# A minibinder against a bacterial peptidase M15A domain

An arginine on a loop stood out in the binding site of this target, a bacterial peptidase M15A C-terminal domain-containing protein. It lay between a glutamate and a stretch of hydrophobic side chains, and a 94-residue minibinder covered this surface with its third and fourth helices. All structures and effects described here came from computational prediction, and real binding may differ.

Target sequence: MQKSKYFKGKELVSPEVYKIYGEEAIKFIAKDILIFLDLLREDLGVPILVNRPSVGITQRGLRTTIDSIVKDKVKNNKLYLSAHVLGRGVDFEVPSMDMKKVYERIINNPRRYSMITRIEDPNVTLAKGYIHVDNMETGKNGIYIFKP

Starting binder: MMEKLKEAMGKIYRLQEMIDNEASAEDLIAQIDEIIAVLKEMYAESGNALVARLLHIAYYLKSFIAAGDNKKLELREIARTLRFLGERLYEDLQ

Here is the predicted structure of the unmutated complex.
Amino acid sequence: MQKSKYFKGKELVSPEVYKIYGEEAIKFIAKDILIFLDLLREDLGVPILVNRPSVGITQRGLRTTIDSIVKDKVKNNKLYLSAHVLGRGVDFEVPSMDMKKVYERIINNPRRYSMITRIEDPNVTLAKGYIHVDNMETGKNGIYIFKP
Amino acid sequence: MMEKLKEAMGKIYRLQEMIDNEASAEDLIAQIDEIIAVLKEMYAESGNALVARLLHIAYYLKSFIAAGDNKKLELREIARTLRFLGERLYEDLQ
Repeated sequence: MQKSKYFKGKELVSPEVYKIYGEEAIKFIAKDILIFLDLLREDLGVPILVNRPSVGITQRGLRTTIDSIVKDKVKNNKLYLSAHVLGRGVDFEVPSMDMKKVYERIINNPRRYSMITRIEDPNVTLAKGYIHVDNMETGKNGIYIFKP
Repeated sequence: MMEKLKEAMGKIYRLQEMIDNEASAEDLIAQIDEIIAVLKEMYAESGNALVARLLHIAYYLKSFIAAGDNKKLELREIARTLRFLGERLYEDLQ
């Protein structure tokens, strides 16, 4: 079974998903995402944060149709496809480091971080204090910088 | 459970091929319904969380196709997610 050394399911799925499945929900997260998070955590040597429900951060990992952000998109007659809904994407922050330097490490080392394929455009995500990565297919080598 | 999982995985691989070959929405829905039928039997026998997740993604894919605003790349990503979840379950059962 795929495990994470540094991350628990509670941090990687929404509170509503966790309420239903408990720690079993970590199995819903793509292997590549767990490997990436553990590798980056080891490379940086400092904590990486994903969800932190105690302060209202709940949607950085897995989302499902039971989460309000997804329900709102579906209710408005829009099908919502996101790496987060598929369990194939994650948003994270590194509070003790300059996020721009973390971003640069990832994009400058695509062989080391080859388990991910996309990283979100930094002009928005760094201003908001997070980095998004996922393993959605691009048909390209390396890490593709995408705009939502 | 393993026998049914192998059957479901074969149908998921076929679904991926059908998406790549741009099969009709009707044909895709029929294939997804076959996958759902096998997954329902698996869930009834096991209550397994990964089977529940597989069912959720299969129903989501079906709804996405039925809405008629589906692009080949989007269908591919959802079907690939079914595949990786099935492979994860296969690993768990080893």

Each candidate was made from, and compared with, the best design so far, called the baseline.

## Helix 4 and the neighboring face of helix 3

The first candidate carried R88V in helix 4, where the binder's Arg88 had hydrogen-bonded to the backbone of target Lys27 and Ile29. The mutation was predicted to stabilize the complex and entered the baseline. Val88 rested against target Gln2, suggesting that a compact side chain suited this edge better than a long, charged one.

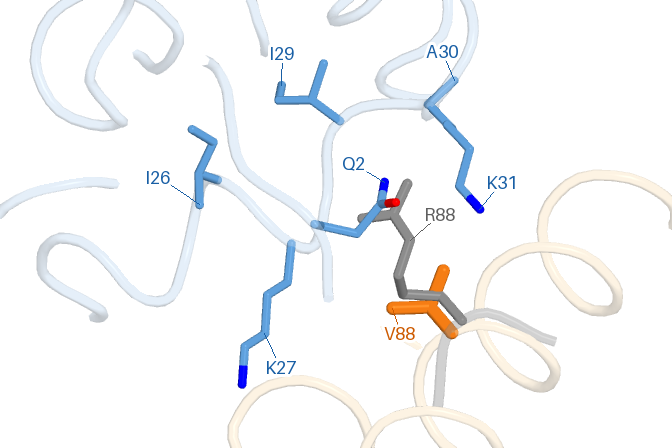
R88V near target Gln2, Lys27 and Ile29, with the old side chain in gray, the new one in orange and target residues in blue. Throughout, dashed lines are the polar contacts of just the one model drawn; the description keeps to bonds found in a majority of the models.

The next paired F64L with L85F. Binder Phe64 had lain against target Leu79, Tyr80 and Leu81, while binder Leu85 had grazed target Lys27 and Phe28. Together they were expected to hurt badly and were dropped. Leu64 reached only Leu79, and Phe85 pressed on target Phe28 and Ile29. Either lost packing or new crowding could have been responsible.

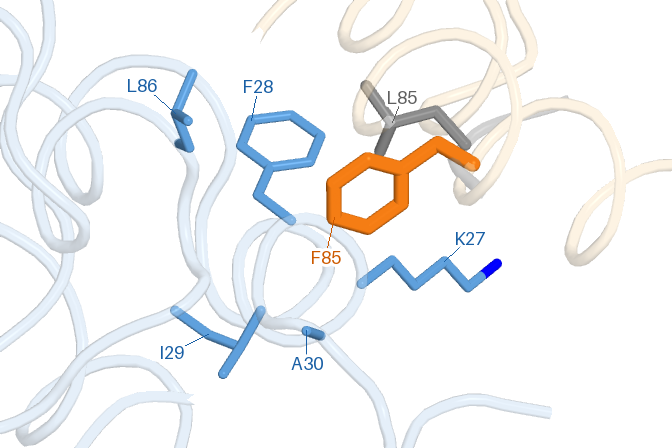
L85F beside target Lys27, Phe28 and Ile29.

T81F replaced a helix 4 threonine that touched target Leu86 and hydrogen-bonded to the site's arginine, target Arg88. It was predicted to destabilize the complex severely. The binder could not be placed reliably, perhaps because a space fitted to threonine could not hold an aromatic ring.

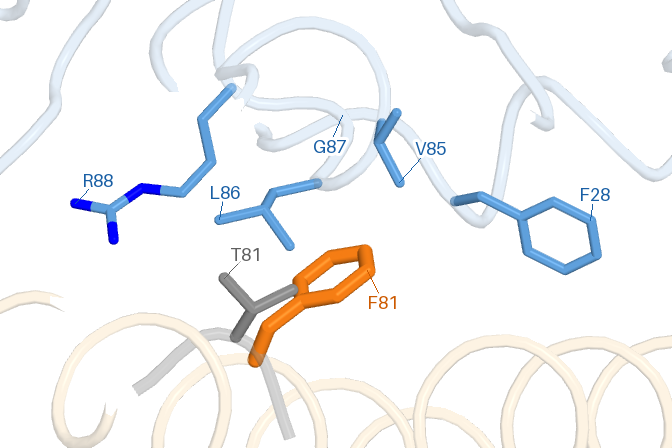
T81F with target Phe28, Leu86 and Arg88.

F84L and D92W came together. Binder Phe84 had no consistent partner in this baseline, whereas Asp92 formed a salt bridge with target Lys27. The pair was expected to hurt. Leu84 also lacked a partner, and Trp92 leaned on target Met1 and Lys27. Losing the salt bridge was a plausible cost, though neither mutation was tried alone.

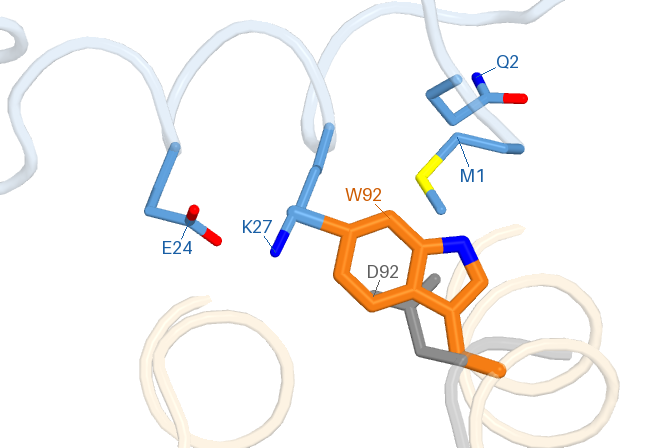
D92W near target Met1, Glu24 and Lys27.

Another candidate combined I57P and E91D. Binder Ile57 had only brushed target Val85 and Leu86, as Glu91 had target Met1 and Lys31. A large destabilization was predicted, and no dependable arrangement of the complex emerged. Proline lacks the backbone hydrogen that helices rely on, so disruption of helix 3 was a likely cause, with E91D's share unknown.

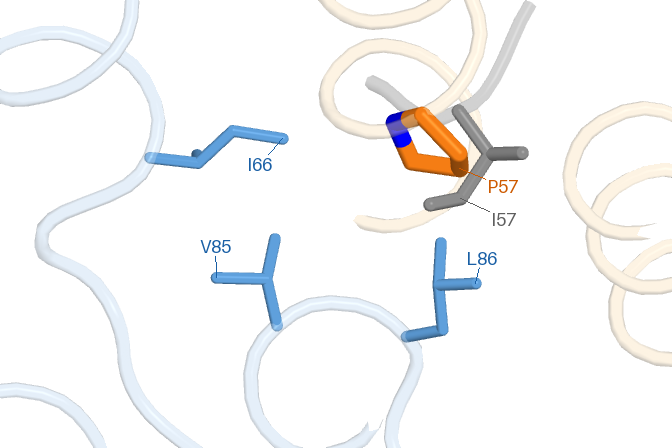
I57P opposite target Ile66, Val85 and Leu86.

## The surface around target Lys27 and Phe28

L50W enlarged a helix 3 leucine that sat against target Lys27 and Phe28. This was expected to hurt greatly. Trp50 kept both partners and some contacts formed elsewhere, but binder Ala49 left target Phe28, Val88 left target Gln2, and Thr81 lost its hydrogen bond to target Arg88. The bulky ring may have shifted how the binder sat.

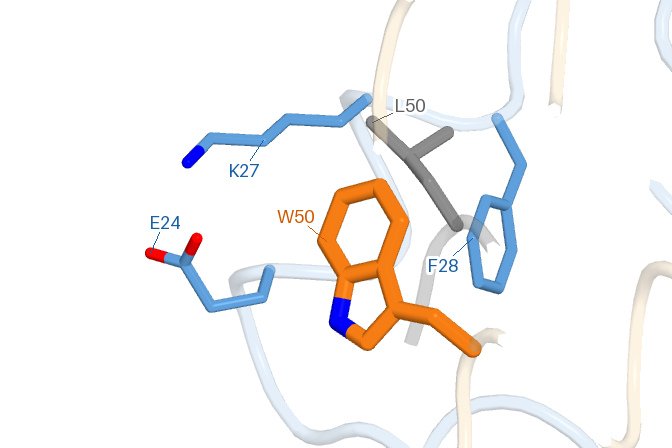
L50W beside target Glu24, Lys27 and Phe28.

E91P changed the glutamate late in helix 4 that lightly touched target Met1 and Lys31. The substitution was predicted to destabilize the complex strongly. Pro91 made no lasting contact, but there had been little to lose, which pointed to distortion of the helix.

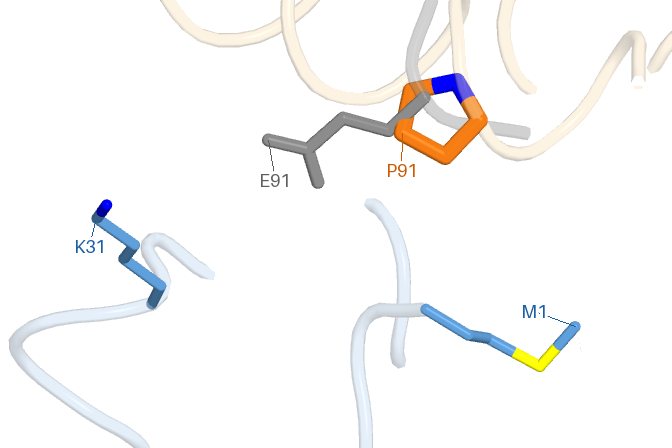
E91P near target Met1 and Lys31.

L50F revisited the leucine on target Lys27 and Phe28, alongside R80G, which removed a binder arginine salt-bridged to target Glu137 and close to target Arg88. The combination was expected to hurt, so the baseline still carried only R88V. Phe50 kept the leucine's partners, while Gly80 held none. As with tryptophan, binder Ala49 lost target Phe28 and Thr81 lost its hydrogen bond. Aromatic bulk, the missing salt bridge and glycine's flexibility could each have contributed.

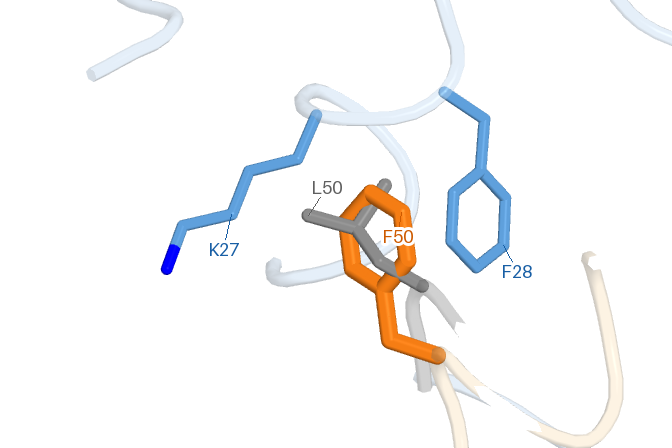
L50F against target Lys27 and Phe28.

## The polar patch at target Arg88 and Glu137

E77N altered a helix 4 glutamate with a salt bridge and a backbone hydrogen bond to target Arg88. It also touched target Met136 and bonded to the backbone of target Glu137, near that residue's negative charge. The mutation was predicted to stabilize the complex and was kept. Asn77 preserved the backbone bonds, exchanged the salt bridge for a hydrogen bond, and lay against both Met136 and Glu137. Nearby, binder Leu73 gained contact with target Glu137 and Thr138. The neutral amide probably satisfied the arginine without repelling the glutamate.

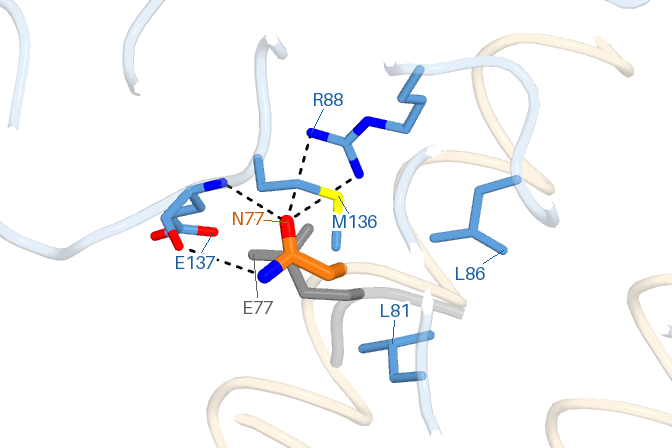
E77N among target Arg88, Met136 and Glu137.

D69G, in a binder loop, was paired with F84Q in helix 4. Neither original residue had a steady hold on the target. The pair was expected to help, and both joined the baseline. Gly69 just reached target Leu79, and Gln84 skimmed target Arg88. Along helix 3, Ala49 regained target Phe28, Ala52 met target Tyr21, and Tyr60 recovered target Thr65 while losing other partners. The faint contacts at the mutated sites did not explain the gain, although an easier turn or less exposed hydrophobic surface might have.

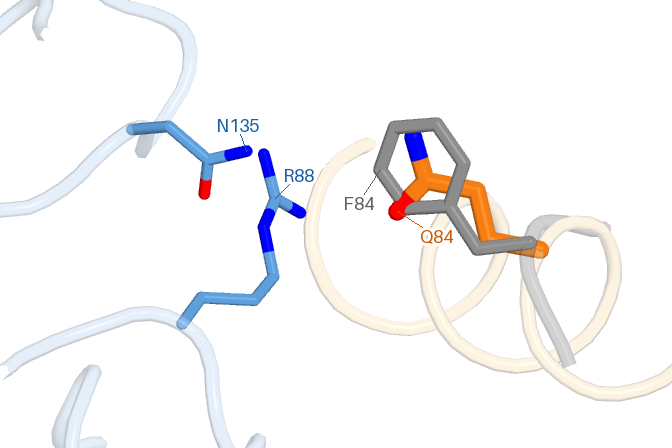
F84Q near target Arg88 and Asn135.

L73K put a positive charge where the binder's leucine rested on target Glu137 and Thr138. Predicted stability was essentially unchanged, and the baseline kept leucine. Lys73 still touched Glu137 and hydrogen-bonded to the Thr138 backbone, but formed no salt bridge. The new bond may simply have offset lost packing.

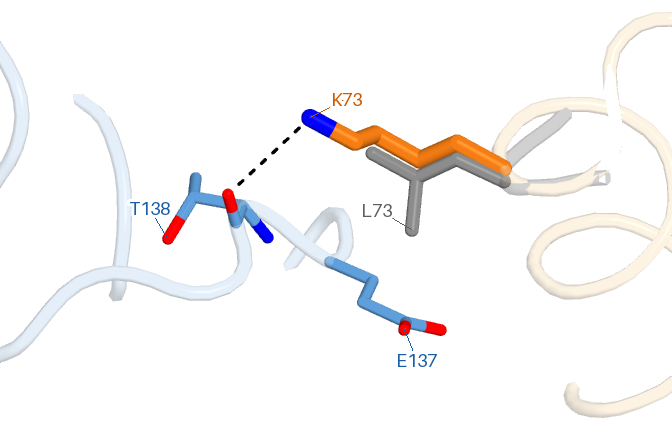
L73K beside target Glu137 and Thr138.

## Packing contacts on the flanks

L50D and V88T made two binder positions polar: the leucine on target Lys27 and Phe28, and the valine on target Gln2. They were predicted to destabilize the complex sharply. Asp50 scarcely reached its partners, Thr88 lost Gln2, and binder Asp92 no longer packed against Lys27. Loss of hydrophobic contact seemed likely to matter, but could not be assigned to either mutation alone.

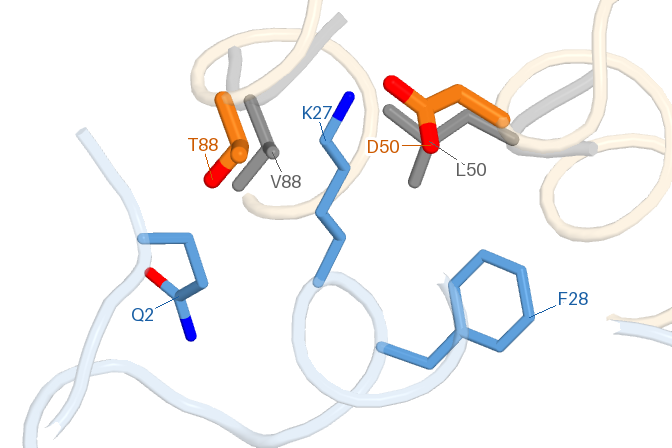
L50D and V88T with target Gln2, Lys27 and Phe28.

F64H exchanged the helix 3 ring that, in this baseline, touched only target Leu79. It was expected neither to help nor to hurt and was not kept. His64 maintained the contact, suggesting that a more polar ring could do the same job.

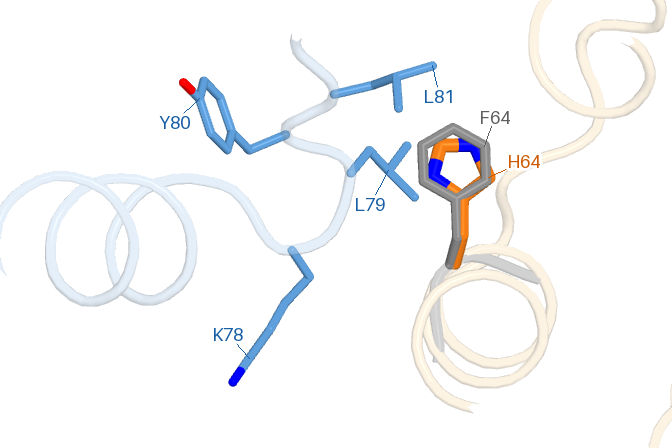
F64H beside target Leu79, Tyr80 and Leu81.

E74D shortened a helix 4 glutamate lying against target Leu81. The predicted effect was neutral, so glutamate stayed. Aspartate still reached Leu81, and the extra length appeared unnecessary.

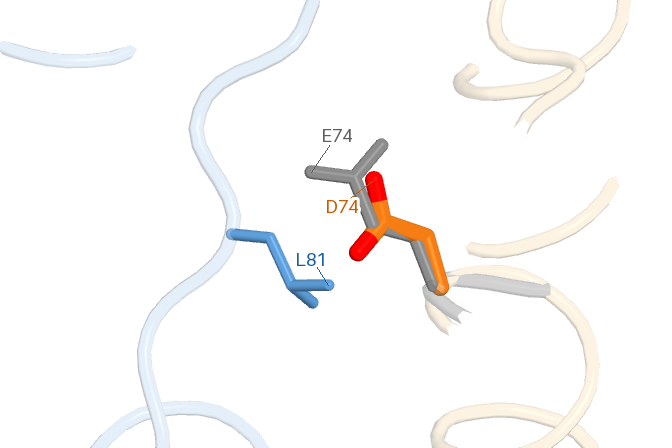
E74D next to target Leu81.

V88L lengthened the binder valine that touched target Gln2. The complex was predicted to be about as stable as before, and valine remained. Leu88 reached target Lys27 as well as Gln2, while binder Asp92 lost its packing against that lysine, so the changes may have cancelled.

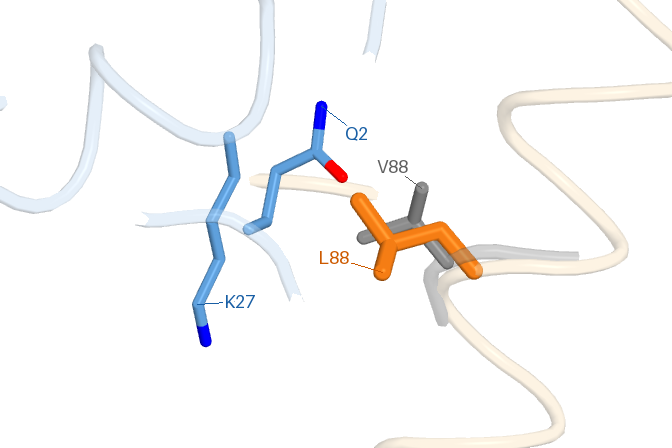
V88L near target Gln2 and Lys27.

## The whole interface

The best design combined R88V, E77N, D69G and F84Q, and was predicted to form a far more stable complex than the starting binder.

Final binder: MMEKLKEAMGKIYRLQEMIDNEASAEDLIAQIDEIIAVLKEMYAESGNALVARLLHIAYYLKSFIAAGGNKKLELRNIARTLRQLGEVLYEDLQ

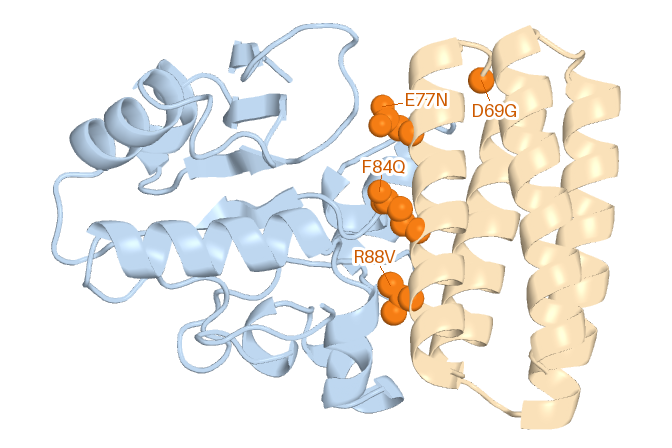
The final complex, with the target in pale blue, the binder in pale orange and side chains that differ from the start as orange spheres.

On helix 3, the predictions favored a medium-sized hydrophobic residue at position 50, against target Lys27 and Phe28, and accepted either phenylalanine or histidine at 64, against target Leu79. Binder Ala49 and Ala52 covered target Tyr21, while Arg53 and Tyr60 bonded to the target backbone and His56 to target Thr65, although these positions were never varied.

On helix 4, they favored a neutral amide at 77, between target Arg88 and Glu137, a small threonine over phenylalanine at 81, and valine or leucine at 88. The salt bridges from binder Arg80 to target Glu137 and from binder Asp92 to target Lys27 looked worth keeping, on the evidence of paired mutations only. Positions 73 and 74 tolerated the alternatives tried. The choices to avoid, by these predictions, were proline within the binding helices, large rings at 50 or 81 and, less certainly, swapping the hydrophobic side chains at 50 and 88 for polar ones.